# Fitting a nanobody to the ribonuclease P protein component

A phenylalanine sits on a helix of the gammaproteobacterial ribonuclease P protein component, next to a patch of strand leucines edged with lysines and an arginine. This surface was the target for a nanobody. Every structure and binding effect described here was predicted by computer, and none was measured.

Target sequence: MDLGFGRQYRLLTPAHFKRVFDGATCKASGPGILLLARHNDLEHARLGLVIARKSVRHAVDRNRIKRVARESFRHTRAELGNIDIVVLARKGLGELDSAALHTLYGQLWRRLIKAADKHSSRTTGHP

Starting nanobody: QVQLVESGGGLVQPGGSLRLSCAASGFTFKKDWMTWVRQAPGKGPEWIATIITKGLTDYADSTKGRFTISRDNAKNTLYLQMTSLKPEDTALYYCARVTPANWGEIDEDYRGPGTQVTVSS

Computed backbone of the complex, before any changes:
Amino acid sequence: MDLGFGRQYRLLTPAHFKRVFDGATCKASGPGILLLARHNDLEHARLGLVIARKSVRHAVDRNRIKRVARESFRHTRAELGNIDIVVLARKGLGELDSAALHTLYGQLWRRLIKAADKHSSRTTGHP
Amino acid sequence: QVQLVESGGGLVQPGGSLRLSCAASGFTFKKDWMTWVRQAPGKGPEWIATIITKGLTDYADSTKGRFTISRDNAKNTLYLQMTSLKPEDTALYYCARVTPANWGEIDEDYRGPGTQVTVSS
């Protein structure tokens, strides 16, 4: 049983994050948040979180944002495909409660999936 | 060592257009995220737009649809095309190199001196 968010589903090292920052091909954005994505050579999606103290001052808010992100990612992971995703917070995201965050992440995953499918068709649809 | 120099500002009438340039040196321009920020008199800095890679951009709501950020990696130059200018756009405009760690913030240590844009009759 997959009990959630194991290490294979995480971006763990600075190099993992840098790959996405340097070569992201897809994005989805919303109030106080940006998702960047890049194709990976794995059989599943991975998630990394950059929820800086300067963007979200209170630890309780940062922890809520991270927890909801991981929960939402778990439920959508199979549909995300073979992409590495970084979630970046900006000022304002910490004002959202859990229900609003769940709604926001759901919208962003769907937009990101659509963007990734369009990019993949453009680059890989012509062998 | 890092140097950013803005140009292209000036006096323009409402409804007009300007293209700002930011010449960059002292770093590997094509790999870095670049941003435009403005600061009106008596106000704090306001983020305008960020370019991450040649195809990925993000804009503040206040300027979305009117301003376009772009870059020419061969010339190490960042651009801001501004259209439909309003008096409220009057500000000092400056470019900044940003990192993912400080995304969403303006870091004064990594910005140019700015170019003035004044929108007035």

Residues are numbered sequentially along each chain, without an antibody numbering scheme. At the start, binder Trp33 in CDR1 lay against target Phe21 and Leu36, and framework Trp47 met target Arg90. In CDR2, Ile52 touched target Leu36, Leu56 and Thr57 followed target Ala24, Thr25 and Lys27, and Asp58 formed salt bridges with target Lys27 and Arg90. CDR3 placed Pro100 on target Phe21, Trp103 on target Leu34, Leu88 and Arg90, and Glu105 on target Lys54.

Each mutant was made from the best nanobody so far, called the template. All substitutions were in the binder.

## p.Leu56Val

If tested, p.Leu56Val should come out behind the template. Leu56 had rested on target Ala24 and Thr25, where a loop enters a strand, but the mutant could not be placed reliably. Valine is shorter and branches nearer the backbone, so it may have fitted this stretch poorly.

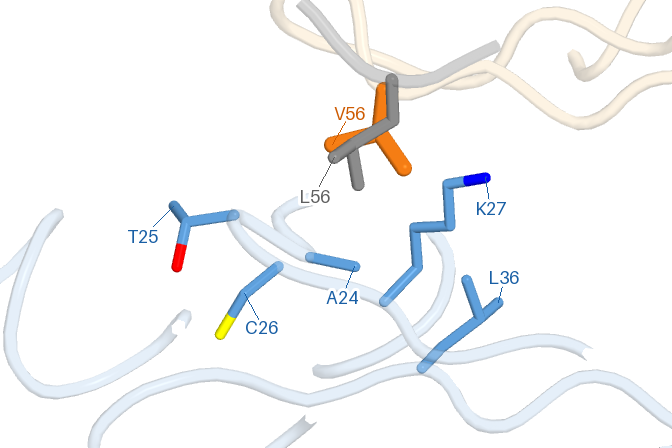
p.Leu56Val near target Ala24 to Lys27, with the old side chain gray, the new one orange and target residues blue. These views use one predicted model apiece and draw its polar contacts as dashes; the text counts only contacts that most of the models share.

## p.Ala101Tyr

Per the model, binding moved upward after p.Ala101Tyr. The CDR3 alanine had made no steady contact, whereas tyrosine reached target Phe21 and Val50. Its ring probably covered hydrophobic surface that a methyl group could not. This mutant became the template.

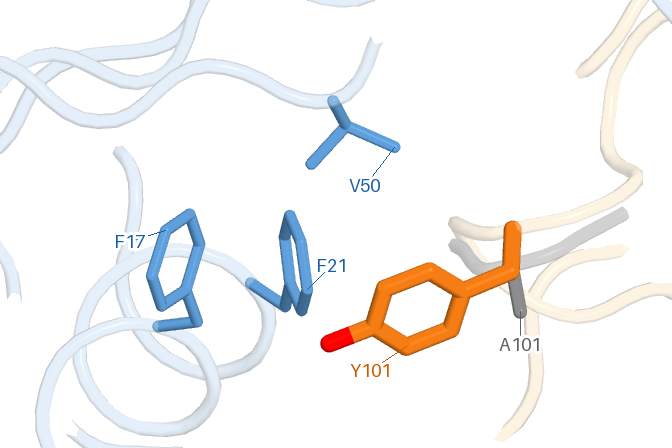
p.Ala101Tyr with target Phe17, Phe21 and Val50.

## p.Thr57Gln + p.Asp58Arg + p.Glu105Asp

With p.Thr57Gln + p.Asp58Arg + p.Glu105Asp, predicted affinity was greatly diminished. In the template, Thr57 made a backbone hydrogen bond to target Lys27, Asp58 bonded to target Ser29 and paired with Arg90, and Glu105 touched target Lys54. No dependable complex emerged for the mutant. Repulsion between the new arginine and target Arg90 was plausible, though the substitutions could not be judged separately.

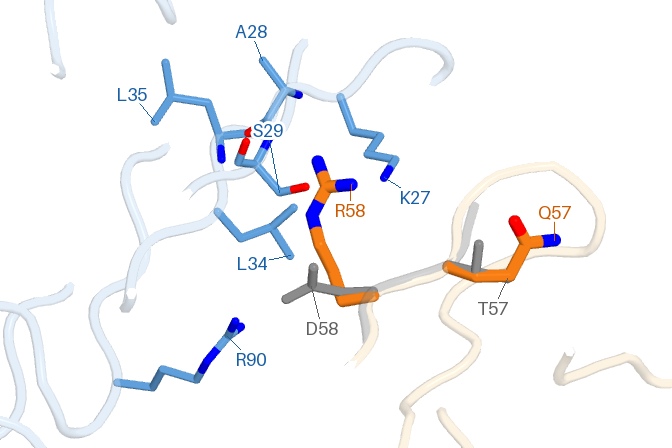
p.Asp58Arg and p.Thr57Gln laid onto the template's pose, near target Lys27, Ser29 and Arg90.

## p.Trp33Arg + p.Lys54Gly + p.Tyr101Asn

The binder was altered by p.Trp33Arg + p.Lys54Gly + p.Tyr101Asn, and its modelled grip loosened sharply. Binder Trp33 and Tyr101 had both contacted target Phe21, while binder Lys54 lay against target Gly23. The mutant's position was uncertain. Trading two aromatic side chains for polar ones probably left the hydrophobic patch poorly covered.

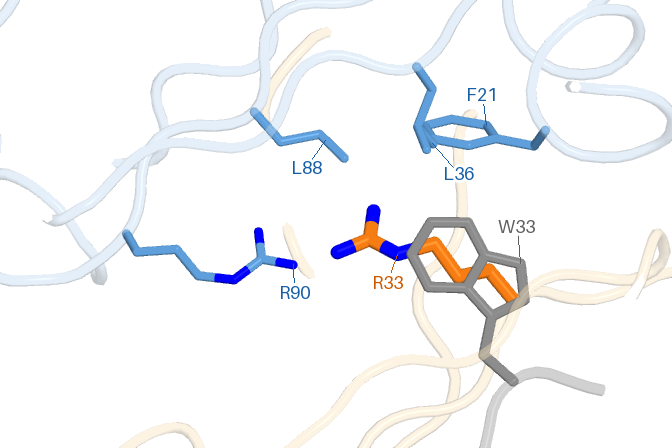
p.Trp33Arg with target Phe21, Leu36, Leu88 and Arg90.

## p.Ile52Ala + p.Lys54Met + p.Trp103Leu

The likely effect of p.Ile52Ala + p.Lys54Met + p.Trp103Leu, as computed, was much weaker binding. No convincing arrangement replaced the old contacts of Ile52 with target Leu36, binder Lys54 with target Gly23, and Trp103 with target Leu34, Leu88 and Arg90. Shrinking two side chains over the leucines may have left gaps, but no single substitution could be blamed.

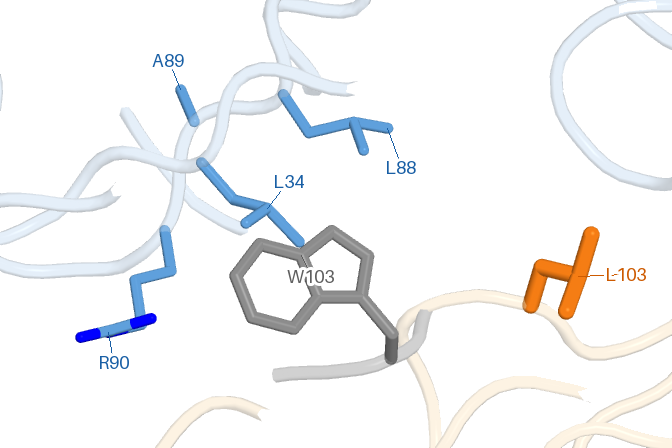
p.Trp103Leu laid onto the template's pose, beside target Leu34, Leu88 and Arg90.

## p.Leu56Phe

In a test, p.Leu56Phe would be expected to trail the template. Leucine by now lay along target Ala24, Thr25, Cys26 and Lys27, and phenylalanine touched the same residues, so the contacts did not explain the loss. Together with the valine result, this suggested a preference for leucine's size and shape.

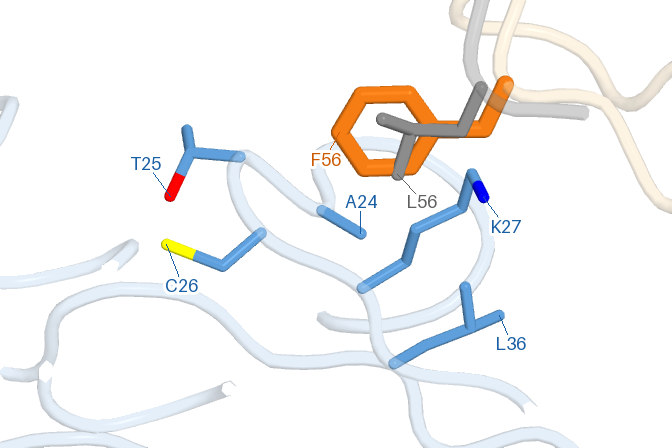
p.Leu56Phe alongside target Ala24 to Lys27 and Leu36.

## p.Asp58Gln

Modelled binding dropped steeply after p.Asp58Gln. Aspartate had supplied a hydrogen bond to target Ser29 and a salt bridge to target Arg90, and without it the nanobody found no clear placement. Glutamine can form hydrogen bonds but is longer and neutral, which pointed to a need for the short, charged side chain.

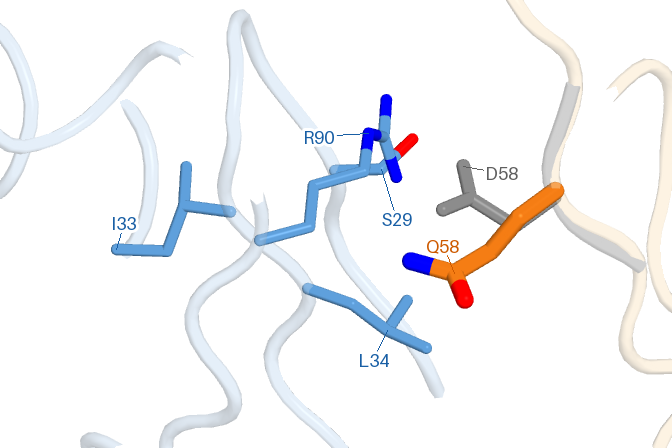
p.Asp58Gln laid onto the template's pose, near target Ser29, Leu34 and Arg90.

## p.Trp103Tyr

With p.Trp103Tyr, predicted affinity was roughly retained. Tyrosine kept tryptophan's contacts with target Leu34 and Arg90 but lost Leu88. A smaller aromatic ring apparently did much the same job. With no clear gain, the template kept Trp103.

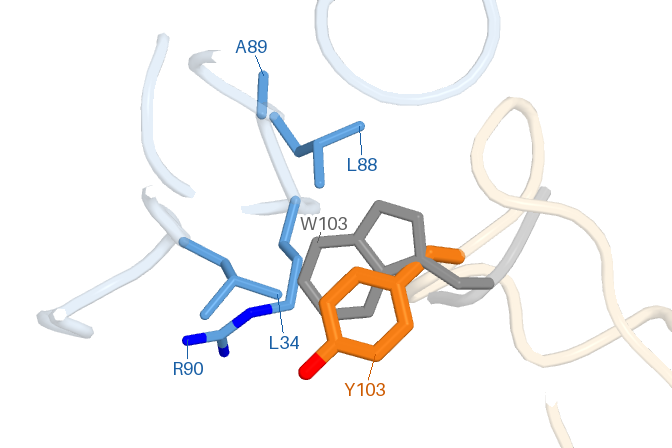
p.Trp103Tyr with target Leu34, Leu88 and Arg90.

## p.Trp33Leu

The binder received p.Trp33Leu, and its predicted hold became far looser. Tryptophan had spanned target Phe21 and Leu36, while the leucine mutant gave no trustworthy complex. Hydrophobicity alone seemed insufficient, perhaps because bridging the helix and strand took a broad, flat ring system.

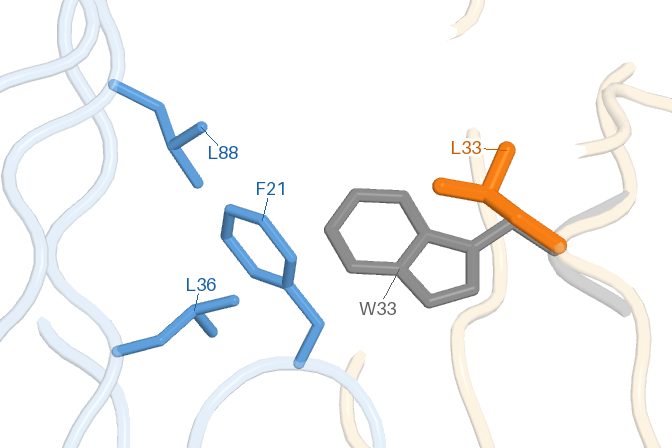
p.Trp33Leu laid onto the template's pose, with target Phe21, Leu36 and Leu88.

## p.Asp58Tyr

The expected effect of p.Asp58Tyr was far weaker binding. A bulky neutral ring replaced the carboxylate that had engaged target Ser29 and Arg90, and the new contacts could not be established. As with glutamine, losing the negative charge was a likely cause.

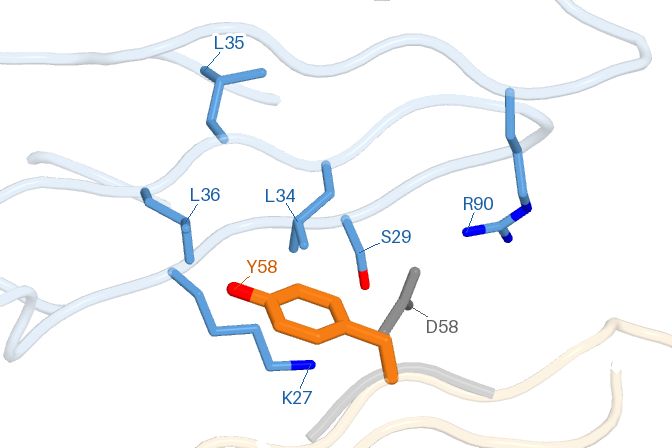
p.Asp58Tyr laid onto the template's pose, near target Lys27, Ser29 and Arg90.

## p.Lys54Thr

If tested, p.Lys54Thr should finish ahead of the template. The binder's lysine had contacted only target Gly23. Threonine nestled against target Asp22, Gly23 and Ala24 and hydrogen-bonded to the Ala24 backbone. A short polar residue seemed to suit this helix end, where backbone groups are often available. Thr54 joined Tyr101 in the template.

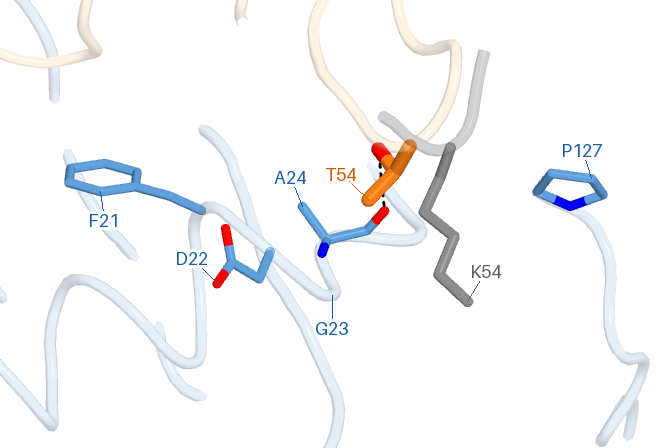
p.Lys54Thr with target Phe21, Asp22, Gly23 and Ala24.

## p.Trp33Tyr

Per the model, binding fell a long way after p.Trp33Tyr. Tyrosine exchanged tryptophan's packing against target Phe21 and Leu36 for a hydrogen bond to the Phe21 backbone. Binder Thr53 gained a bond to the backbone of target Asp22, but binder Trp47, Ile52 and Trp103 lost target Arg90, Leu36 and Leu88, respectively. The new bonds apparently could not repay the lost packing.

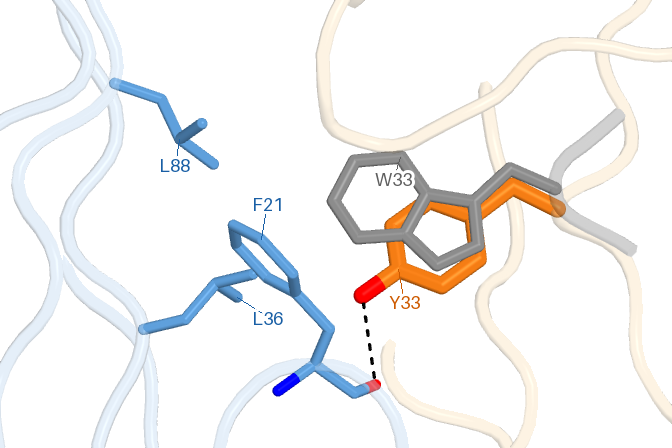
p.Trp33Tyr with target Phe21, Leu36 and Leu88.

## p.Trp33Tyr + p.Gly104Phe + p.Asp109Lys

For p.Trp33Tyr + p.Gly104Phe + p.Asp109Lys, computed affinity was much reduced. Tyr33 touched target Phe21 and bonded to its backbone, but both it and binder Ile52 lost target Leu36. Phe104 lay against target Ala89 and Arg90, where glycine had only grazed Arg90, while binder Trp103 gave up Arg90 and gained Leu36. Binder position 109 made no steady contact either way. The added ring did not rescue a design lacking Trp33.

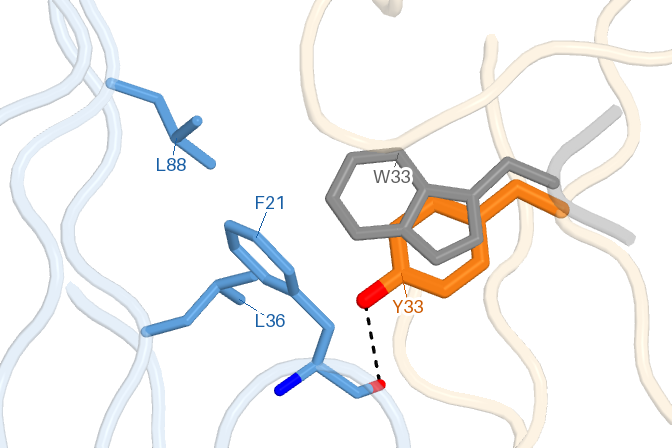
p.Trp33Tyr in this combination, beside target Phe21, Leu36 and Leu88.

## p.Phe29Val + p.Thr53Lys + p.Gly104Phe

The binder was changed by p.Phe29Val + p.Thr53Lys + p.Gly104Phe, and its modelled grip tightened. Thr53 had bonded to the backbone of target Phe21. Lys53 instead formed a salt bridge with target Asp22, despite the like charge of target Lys18 nearby. Phe104 this time reached the target loop at Lys54 and Ser55, and binder position 29 had no steady contact before or after.

The charge pair and the loop contact were both plausible contributors, but neither was isolated. All three substitutions entered the template.

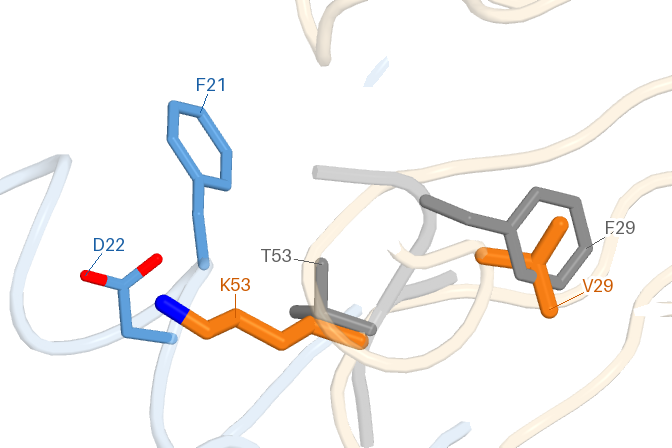
p.Thr53Lys and p.Phe29Val, with target Phe21 and Asp22.

## p.Trp33Tyr on the updated template

The predicted effect of p.Trp33Tyr here was weaker binding. Tyrosine touched target Phe21 and bonded to its backbone, but missed Leu36. Binder Tyr101 gained target Phe17, while binder Ile52, Asp58 and Trp103 lost their packing against target Leu36, Leu34 and Arg90, respectively. The penalty was milder than before, yet tyrosine still seemed too small to span the patch.

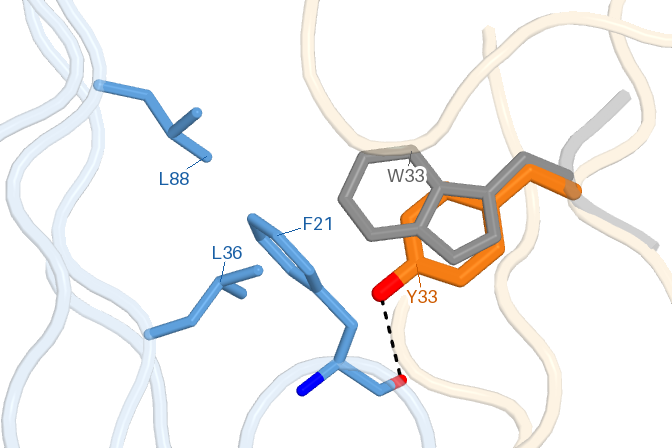
p.Trp33Tyr near target Phe21, Leu36 and Leu88.

## p.Lys30Ser + p.Trp33Tyr + p.Glu108Ala

Put to a test, p.Lys30Ser + p.Trp33Tyr + p.Glu108Ala should fall behind the template. Binder positions 30 and 108 had no steady contacts in either form, and Tyr33 again engaged target Phe21 without Leu36. Binder Leu56, Trp103 and Phe104 lost target Lys27, Arg90 and Lys54, respectively. The outcome resembled that of p.Trp33Tyr alone, making it the probable cause.

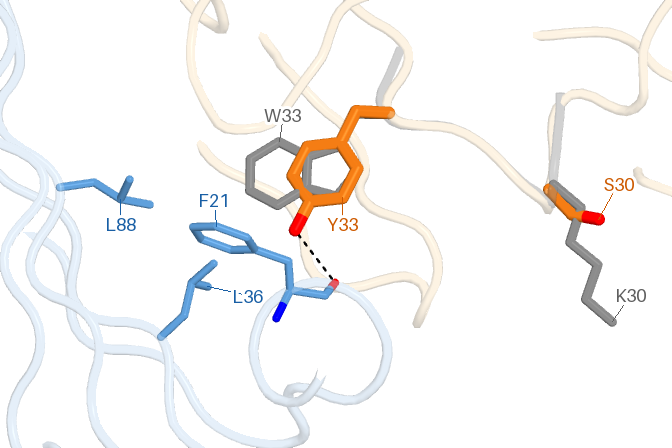
p.Trp33Tyr and p.Lys30Ser, with target Phe21, Leu36 and Leu88.

## p.Trp33Tyr + p.Asn102Asp + p.Asp107Asn

Computed binding moved sharply downward after p.Trp33Tyr + p.Asn102Asp + p.Asp107Asn. Asp102 formed a salt bridge with target Lys54 where asparagine had lacked a steady partner, and binder position 107 remained unengaged. Tyr33 kept target Phe21 but not Leu36, and binder Trp47, Ile52 and Thr57 lost target Arg90, Leu36 and Lys27, respectively. The drop exceeded that of p.Trp33Tyr alone on this template, so one or both companions may have hurt despite the new charge pair.

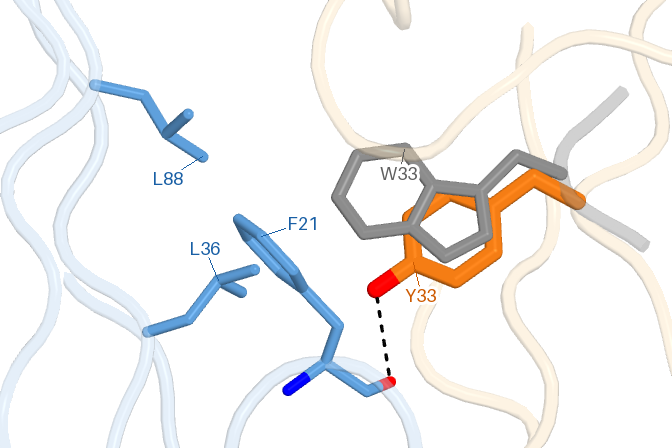
p.Trp33Tyr in this mutant, with target Phe21, Leu36 and Leu88.

## p.Phe104His

With p.Phe104His, predicted affinity stayed about level. Phenylalanine had rested on target Lys54 and Ser55. Histidine touched target Ser55 and Arg90 and hydrogen-bonded to Ser55 and the Ala89 backbone. Polar contacts seemed to offset the lost packing, and the template kept Phe104.

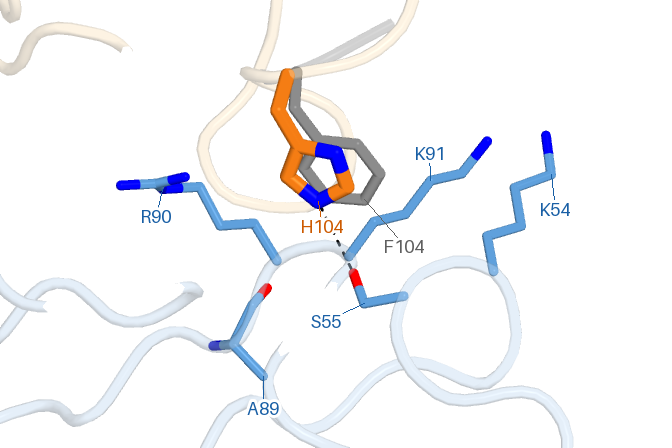
p.Phe104His among target Lys54, Ser55, Ala89 and Arg90.

## p.Phe29Val + p.Thr53Lys + p.Lys54Thr + p.Ala101Tyr + p.Gly104Phe

The best design carried these five substitutions. It was predicted to bind far better than the starting nanobody, with a confidently modelled interface.

Final sequence: QVQLVESGGGLVQPGGSLRLSCAASGFTVKKDWMTWVRQAPGKGPEWIATIIKTGLTDYADSTKGRFTISRDNAKNTLYLQMTSLKPEDTALYYCARVTPYNWFEIDEDYRGPGTQVTVSS

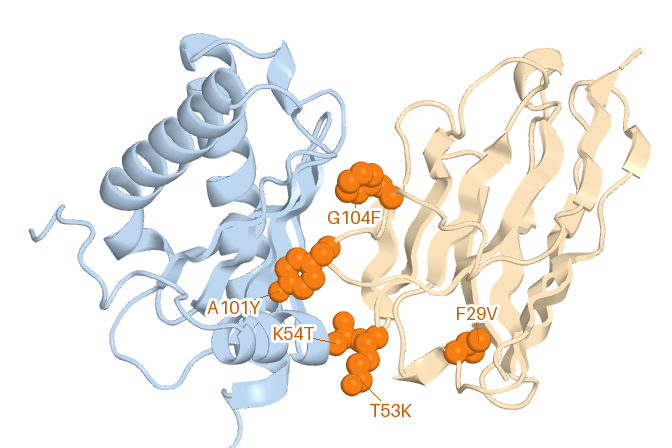
The whole final complex, with the target pale blue, the binder pale orange and side chains that differ from the start as orange spheres.

## What this target wants from a binder

The predictions favored aromatic cover over target Phe21 and its hydrophobic neighbors. That meant tryptophan at binder position 33 to span target Phe21 and Leu36, tyrosine at 101 for Phe21 and Val50, and tryptophan or tyrosine at 103 for Leu34 and Arg90.

Around this core, they favored binder Asp58 facing target Ser29 and Arg90, Leu56 along target Ala24 to Lys27, and Thr54 at the helix end. Binder Lys53 beside target Asp22 and a ring at binder position 104, either phenylalanine or histidine, also fitted, although their individual value was unresolved.

The predictions argued against replacing binder Trp33, even with tyrosine, against removing the charge of Asp58, and against valine or phenylalanine in place of Leu56. New hydrogen bonds and salt bridges never made up for losing the tryptophan that spanned target Phe21 and Leu36.